# Reading the interface of a minibinder against an Xcc1710-like protein

The starting design is a helical, 75-residue minibinder that rests its second and third helices against an Xcc1710-like domain-containing protein from an uncultured bacterium. Every structure here is modelled, and every effect on binding comes from computation rather than experiment.

Target sequence: MCPKCVIAAFPLNNLPHSCLHPCPMKLHSTSPTGLLAVTAYDATGIAVNGRRLERSFILTPQRLIEDWAPTSWQALCEADMAVLASLNCPVVLLGTGAQQHFPPPALLRPLMAQRVGVEVMDSFAACRTYNILVAEGRDVAAALILGA

Starting design: QSLEELKKEVEEYGKKNEAAAKEILNLAIQRLLRRYIEKGDDEKYEELRKVMEEKYDEKAEVIRDILLEFIKEEQ

Co-folded model of the target and the binder:
Amino acid sequence: MCPKCVIAAFPLNNLPHSCLHPCPMKLHSTSPTGLLAVTAYDATGIAVNGRRLERSFILTPQRLIEDWAPTSWQALCEADMAVLASLNCPVVLLGTGAQQHFPPPALLRPLMAQRVGVEVMDSFAACRTYNILVAEGRDVAAALILGA
Amino acid sequence: QSLEELKKEVEEYGKKNEAAAKEILNLAIQRLLRRYIEKGDDEKYEELRKVMEEKYDEKAEVIRDILLEFIKEEQ
């Protein structure tokens, strides 16, 4: 379950070897420039710049918003989505937990009307995609559902 | 992206390895869902969403064929 080779879809990962399990908590993209990045994840939580979070949160390169609290993708409501629209990010990665689940269209329509690009994926895919986009200098947010 | 271009992408991706094919089909699903939102067709949105959740574990070929049916109905 834990991502022994989770970096396969991202730019580099082909570590020559020796310690060949790029292990659960050790993502290469720590954030030397002061930007927030995902540094590890497993079945119980996600670490941002070394700090572990076990409940849902929103992450941008500059902010960690912990009071965004849907406990599952089924619990998403209009208020949760309004927070995403307020981030002023043109792209929001919506991580829906262990599996990808598309929310009802009424929840997505207002963001599309405000020209916010919402990409829906499982939460770990969102972590990996977030790190790639931040490393490219892109303005992005990840809204990550954890817990149920 | 035009519906015809999307149809061609979906047709081609069923020939790749299983994991890559499912990833690419998922992008096509998201694009079709956005198209339904833009048209205000919530009924088709919900229909596609429910089918894809029911068929989550299906082979890429099955998912491809289902998606092509939805695309055909839009033409």

The binder's helix 2 lies across target Phe102, a strand (Val118 to Val120) and a helix (Pro105 to Met112). The binder's helix 3 and the loop after it follow the target from Gln99 to Pro105. Each design below makes one replacement in the template, meaning the best binder so far.

## Design 1: Y56R

Binder Tyr56, in the loop after helix 3, rests against target Gln99. Replacing it with arginine has a large positive predicted effect, and this design becomes the template. Arg56 keeps the Gln99 contact and adds a hydrogen bond to the backbone of target Gln100. Its long, flexible side chain, tipped with hydrogen-bond donors, probably suits this exposed loop.

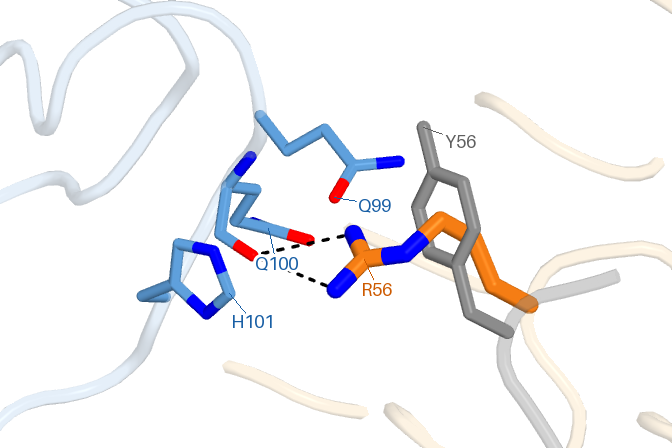
Y56R beside target Gln99, Gln100 and His101, with the old side chain gray, the new one orange and target residues blue. Only one of the repeated predictions is pictured each time, with dashes for its possible hydrogen bonds; the text goes by what most predictions agree on, which may be fewer bonds.

## Design 2: N26H

On helix 2, binder Asn26 hydrogen-bonds to target Gln100. With histidine here, the predicted effect is negative. His26 loses that bond and only grazes target Phe102, suggesting that the bulkier ring cannot place its polar atoms as the amide does.

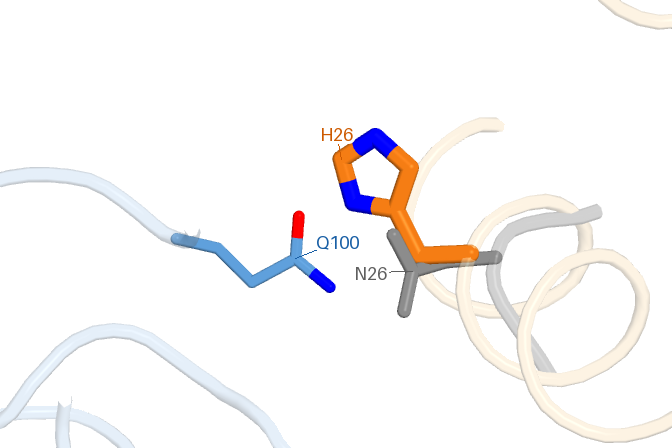
N26H with target Gln100.

## Design 3: Q30I

Binder Gln30, on helix 2, touches target Phe102 and Val120 and hydrogen-bonds to the Val120 backbone. The predicted effect of isoleucine is negative. Ile30 retains only the Phe102 contact, although binder Glu46 now meets target Pro105. The likely cost is the backbone bond, which a hydrocarbon side chain cannot make.

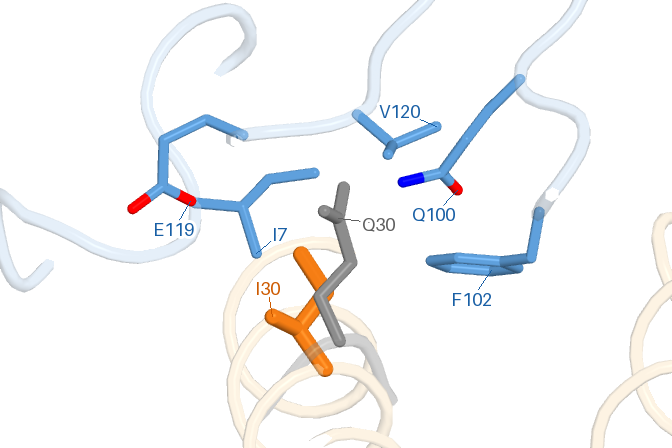
Q30I among target Ile7, Gln100, Phe102, Glu119 and Val120, with the old binder overlaid on the new pose.

## Design 4: Q30N

The same Gln30, lying against target Phe102 and bonded to Val120, now becomes asparagine, one carbon shorter. The predicted effect is positive, and Asn30 joins Arg56 in the template.

Asn30 preserves glutamine's contacts and also touches target Glu119. The binder shifts: its Asn26 trades target Gln100 for the Val120 backbone, and its Arg56 gains a hydrogen bond to target His101. A shorter amide may seat the helix more snugly while keeping the bond that isoleucine lacks.

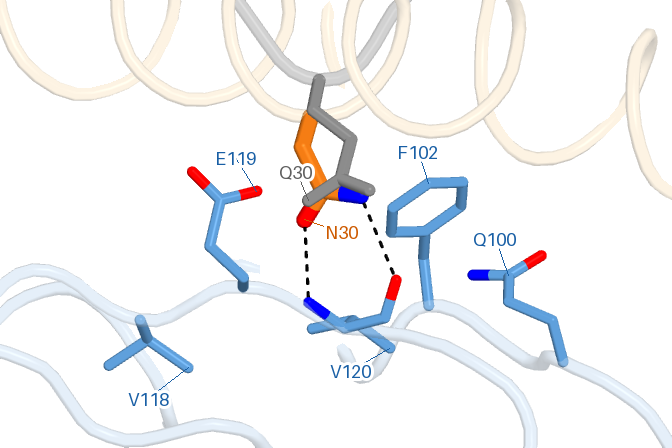
Q30N among target Gln100, Phe102, Val118, Glu119 and Val120.

## Design 5: E53R

Binder Glu53, on helix 3, hydrogen-bonds to target His101. Reversing its charge has an essentially neutral predicted effect, so the template keeps glutamate. Arg53 finds no stable partner, but binder Asn26, Leu27 and Arg49 gain contacts with target Gln100, Leu15 and Pro104, respectively. Either the lost bond matters little or these gains offset it.

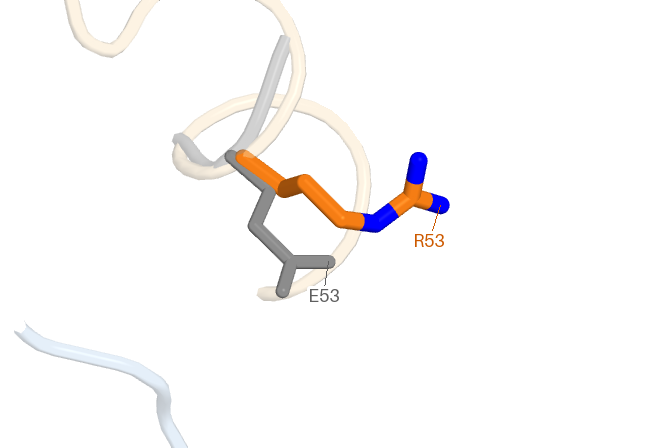
E53R with the old binder overlaid on the new pose and no target residue near enough to draw.

## Design 6: R56Q

Binder Arg56 lies along target Gln99 and hydrogen-bonds to His101 and the Gln100 backbone. For glutamine, the predicted effect is strongly negative. Gln56 merely brushes Gln99 and Gln100, the binder moves, and its Asn26 bonds to target Gln100 again. Together with the tyrosine result, this suggests that arginine's reach and charged tip matter more than polarity alone.

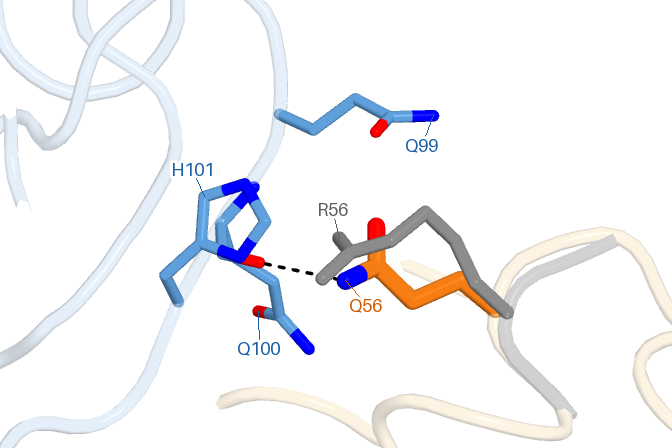
R56Q near target Gln99, Gln100 and His101, with the old binder overlaid.

## Design 7: R34Q

From helix 2, binder Arg34 touches target Met112, hydrogen-bonds to the Val118 backbone and forms a salt bridge with Glu119. Glutamine leaves the prediction about unchanged and is not carried forward. Gln34 keeps the first two interactions, while binder Leu27 picks up target Leu15. The salt bridge therefore seems dispensable when the other contacts survive.

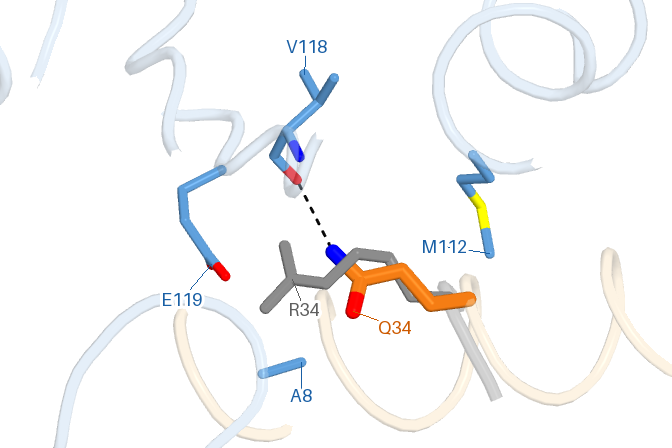
R34Q near target Ala8, Met112, Val118 and Glu119, with the old binder overlaid.

## Design 8: I29M

Binder Ile29, on helix 2, sits against target Phe102. Methionine in its place has a negative predicted effect. Met29 still meets Phe102, and binder Ala20 gains a contact with target Leu20, so the contacts do not explain the result.

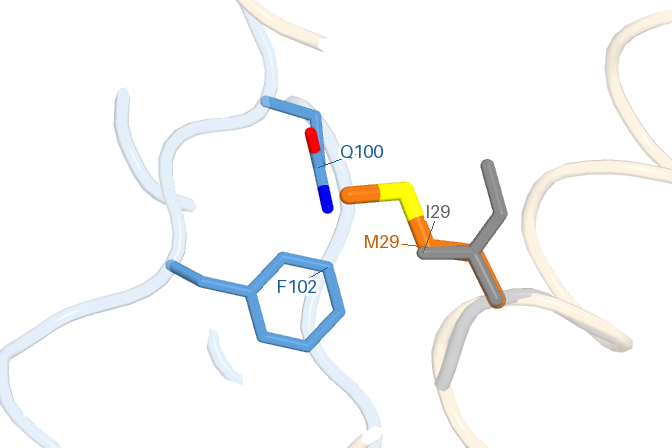
I29M beside target Gln100 and Phe102, with the old binder overlaid.

## Design 9: E46H

Binder Glu46, on helix 3, only skims target Pro104 and Pro105. When it becomes histidine, the predicted effect is large and negative. His46 settles against Pro105 and binder Asn26 bonds to target Gln100, but binder Glu53 and Arg56 both lose their bonds to target His101. The new ring may gain local packing at the expense of the fit farther along the loop.

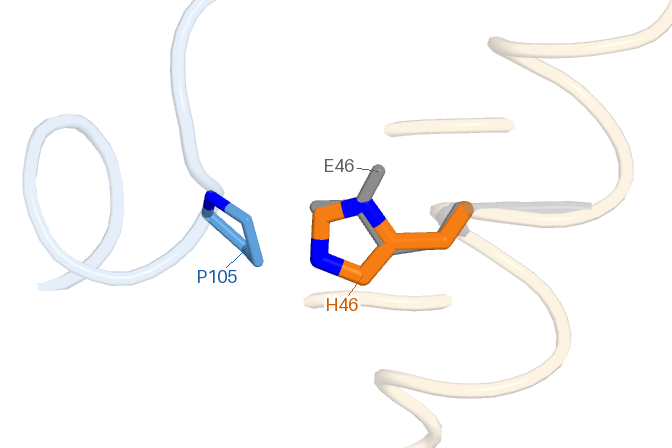
E46H beside target Pro105, with the old binder overlaid.

## Design 10: E23T

In the template, binder Glu23 on helix 2 forms a salt bridge with target Arg128. Threonine's predicted effect is negative. Thr23 touches target Leu20 instead, as does binder Ala20, and binder Tyr13 engages target Asn13. The salt bridge disappears, along with the bond from binder Glu53 to target His101, and the new contacts apparently fail to compensate.

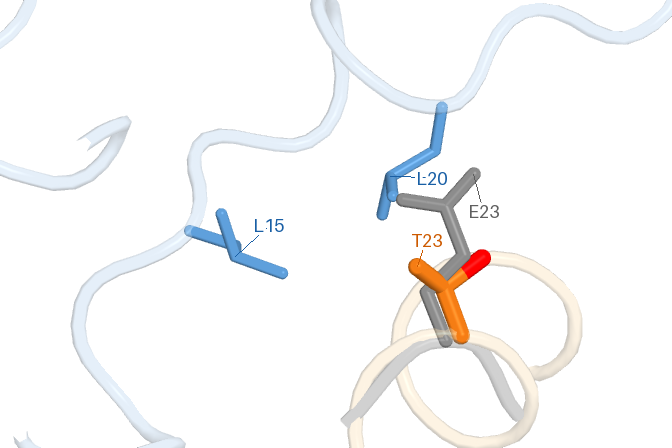
E23T near target Leu15 and Leu20, with the old binder overlaid.

## Design 11: Y45L

Binder Tyr45, on helix 3, lays its ring against target Pro104, Pro105 and Leu108 and hydrogen-bonds to the Pro103 backbone. Leucine has a strongly negative predicted effect. The binder cannot be placed reliably, so no new contacts can be read. Aromatic rings often stack well on prolines, and branched leucine may be a poor substitute for that flat face.

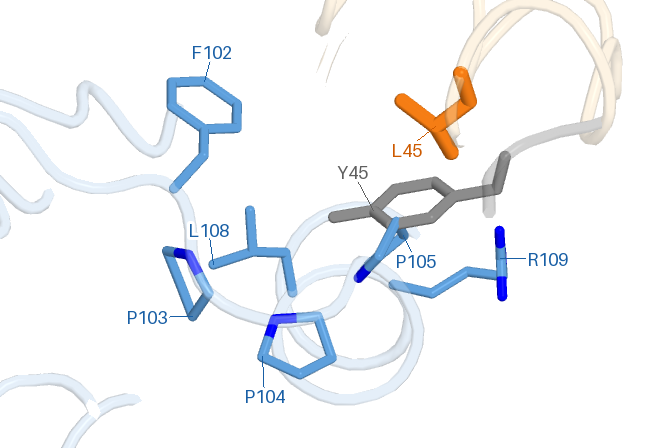
Y45L with target Phe102, Pro103, Pro104, Pro105, Leu108 and Arg109.

## Design 12: Y45T

Threonine, small but with a hydroxyl of its own, now replaces binder Tyr45 against the target's prolines and Leu108. Here the predicted effect is also strongly negative. Thr45 reaches only target Pro105, which binder Arg49 now touches too. Binder Ile29 and Asn30 lose target Phe102, and binder Ile37 loses target Leu108, suggesting that removing the ring unsettles helix 2 as well.

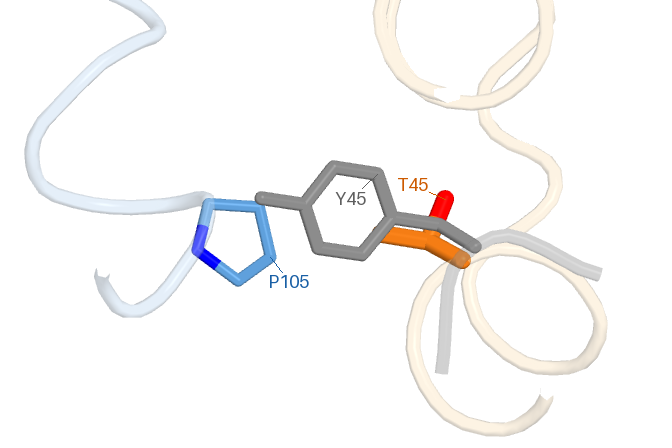
Y45T beside target Pro105, with the old binder overlaid.

## Design 13: E23F

Binder Glu23, the salt-bridge partner of target Arg128, becomes phenylalanine. The predicted effect is roughly neutral, and the template stands. Phe23 rests on target Ala125. A large nonpolar ring perhaps makes up for the missing salt bridge in a way that little threonine cannot.

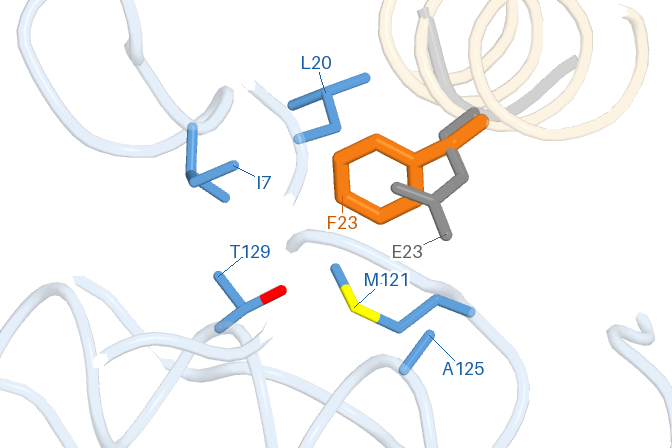
E23F among target Ile7, Leu20, Met121, Ala125 and Thr129, with the old binder overlaid.

## Design 14: E53M

Methionine takes the place of binder Glu53, which hydrogen-bonds to target His101. A large negative predicted effect follows. Met53 contacts target Trp73, while binder Ile37 loses target Pro105. Arginine also gives up the His101 bond and is tolerated, so that loss alone is an unlikely cause. Methionine may instead draw the binder into a less favorable fit.

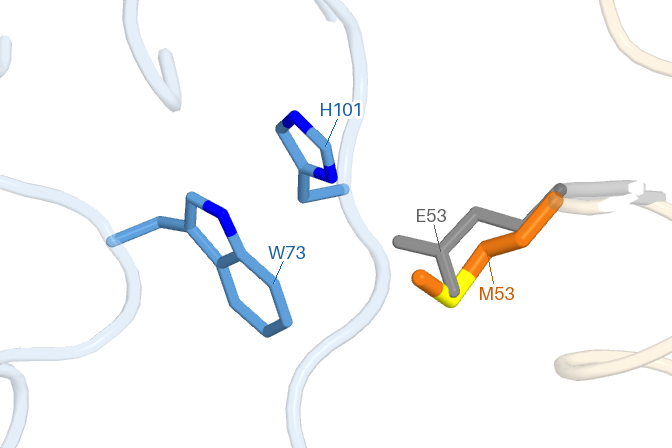
E53M near target Trp73 and His101, with the old binder overlaid.

## Design 15: Y45P

Binder Tyr45, which bonds to target Pro103 and covers Pro104, Pro105 and Leu108, becomes proline. The predicted effect is negative. Pro45 touches only Pro105, and the binder repositions. Its Arg34 exchanges target Val118 and Glu119 for the Val116 backbone, and its Ile37 loses target Leu108, though its Asn26 and Arg49 gain contacts.

The missing aromatic ring probably contributes, and proline can distort a helix. The contacts leave unclear why it fares less badly than leucine or threonine.

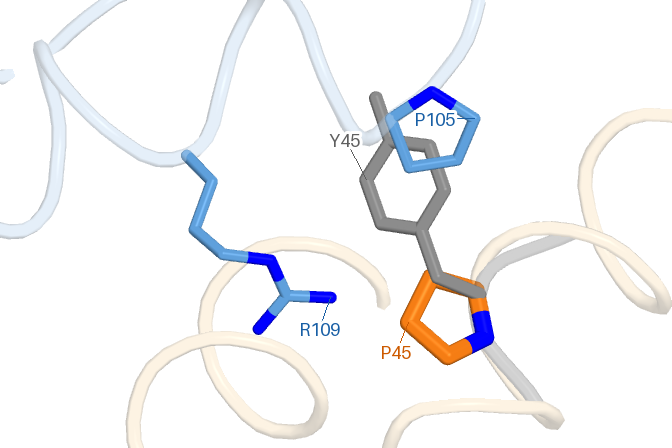
Y45P near target Pro105 and Arg109, with the old binder overlaid.

## Design 16: Y45F

This replacement removes just the hydroxyl through which binder Tyr45 bonds to the target's Pro103 backbone. Its predicted effect is negative. Phe45 still covers target Pro104, Pro105 and Leu108, but the bond is gone. Binder Arg56 also loses its bond to target His101, while binder Asn26 gains one to target Gln100. The ring thus appears to supply only part of tyrosine's value.

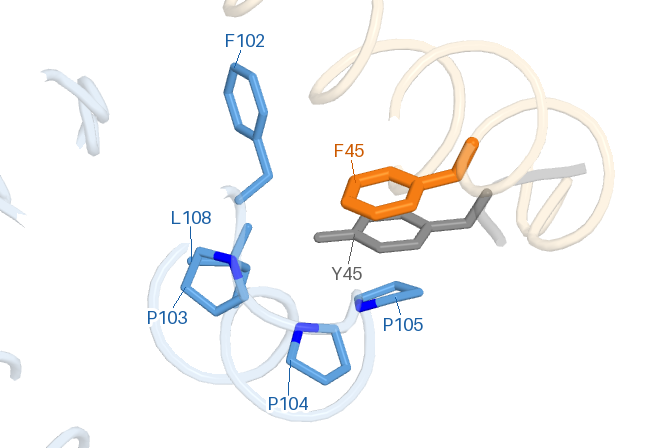
Y45F among target Phe102, Pro103, Pro104, Pro105 and Leu108.

## The final design and what this target wants

The best design is design 4, carrying Y56R+Q30N. Its predicted binding is far better than that of the starting design, and its interface is modelled with confidence.

Final sequence: QSLEELKKEVEEYGKKNEAAAKEILNLAINRLLRRYIEKGDDEKYEELRKVMEEKRDEKAEVIRDILLEFIKEEQ

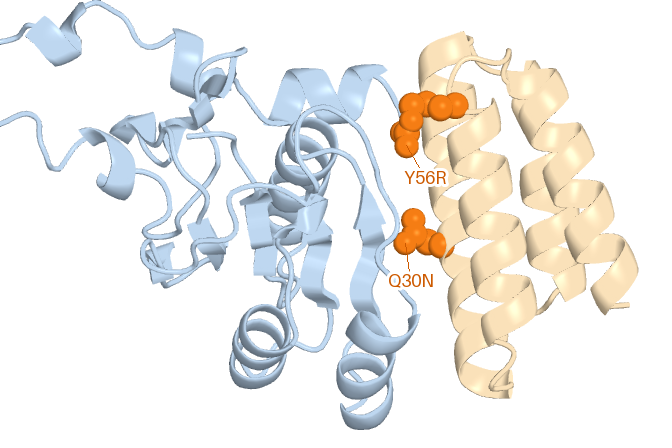
The final complex, with the target pale blue, the binder pale orange and the Y56R+Q30N side chains as orange spheres.

The predictions favor a nonpolar center flanked by hydrogen bonds to the target's backbone. In the center, binder Ile29 and Leu33 cover target Phe102, and binder Ile37 nestles against the target helix. Of these three, only position 29 is varied, and isoleucine is preferred to methionine.

Around that center, the predictions favor arginine at binder position 56 to reach the target's Gln99 to His101 loop, and a short amide at 30 to bond to target Val120. At binder position 45 they favor tyrosine, which offers the target's prolines both a ring and a hydroxyl.

Individual charges elsewhere look more negotiable, since R34Q, E53R and E23F each change little, although E23T is unfavorable. The predictions argue against giving up Tyr45 or Arg56, putting a nonpolar isoleucine at 30, or introducing histidine at 26 or 46 or methionine at 53. In these models, a new local contact is no gain if it comes with a poorer fit across the rest of the interface.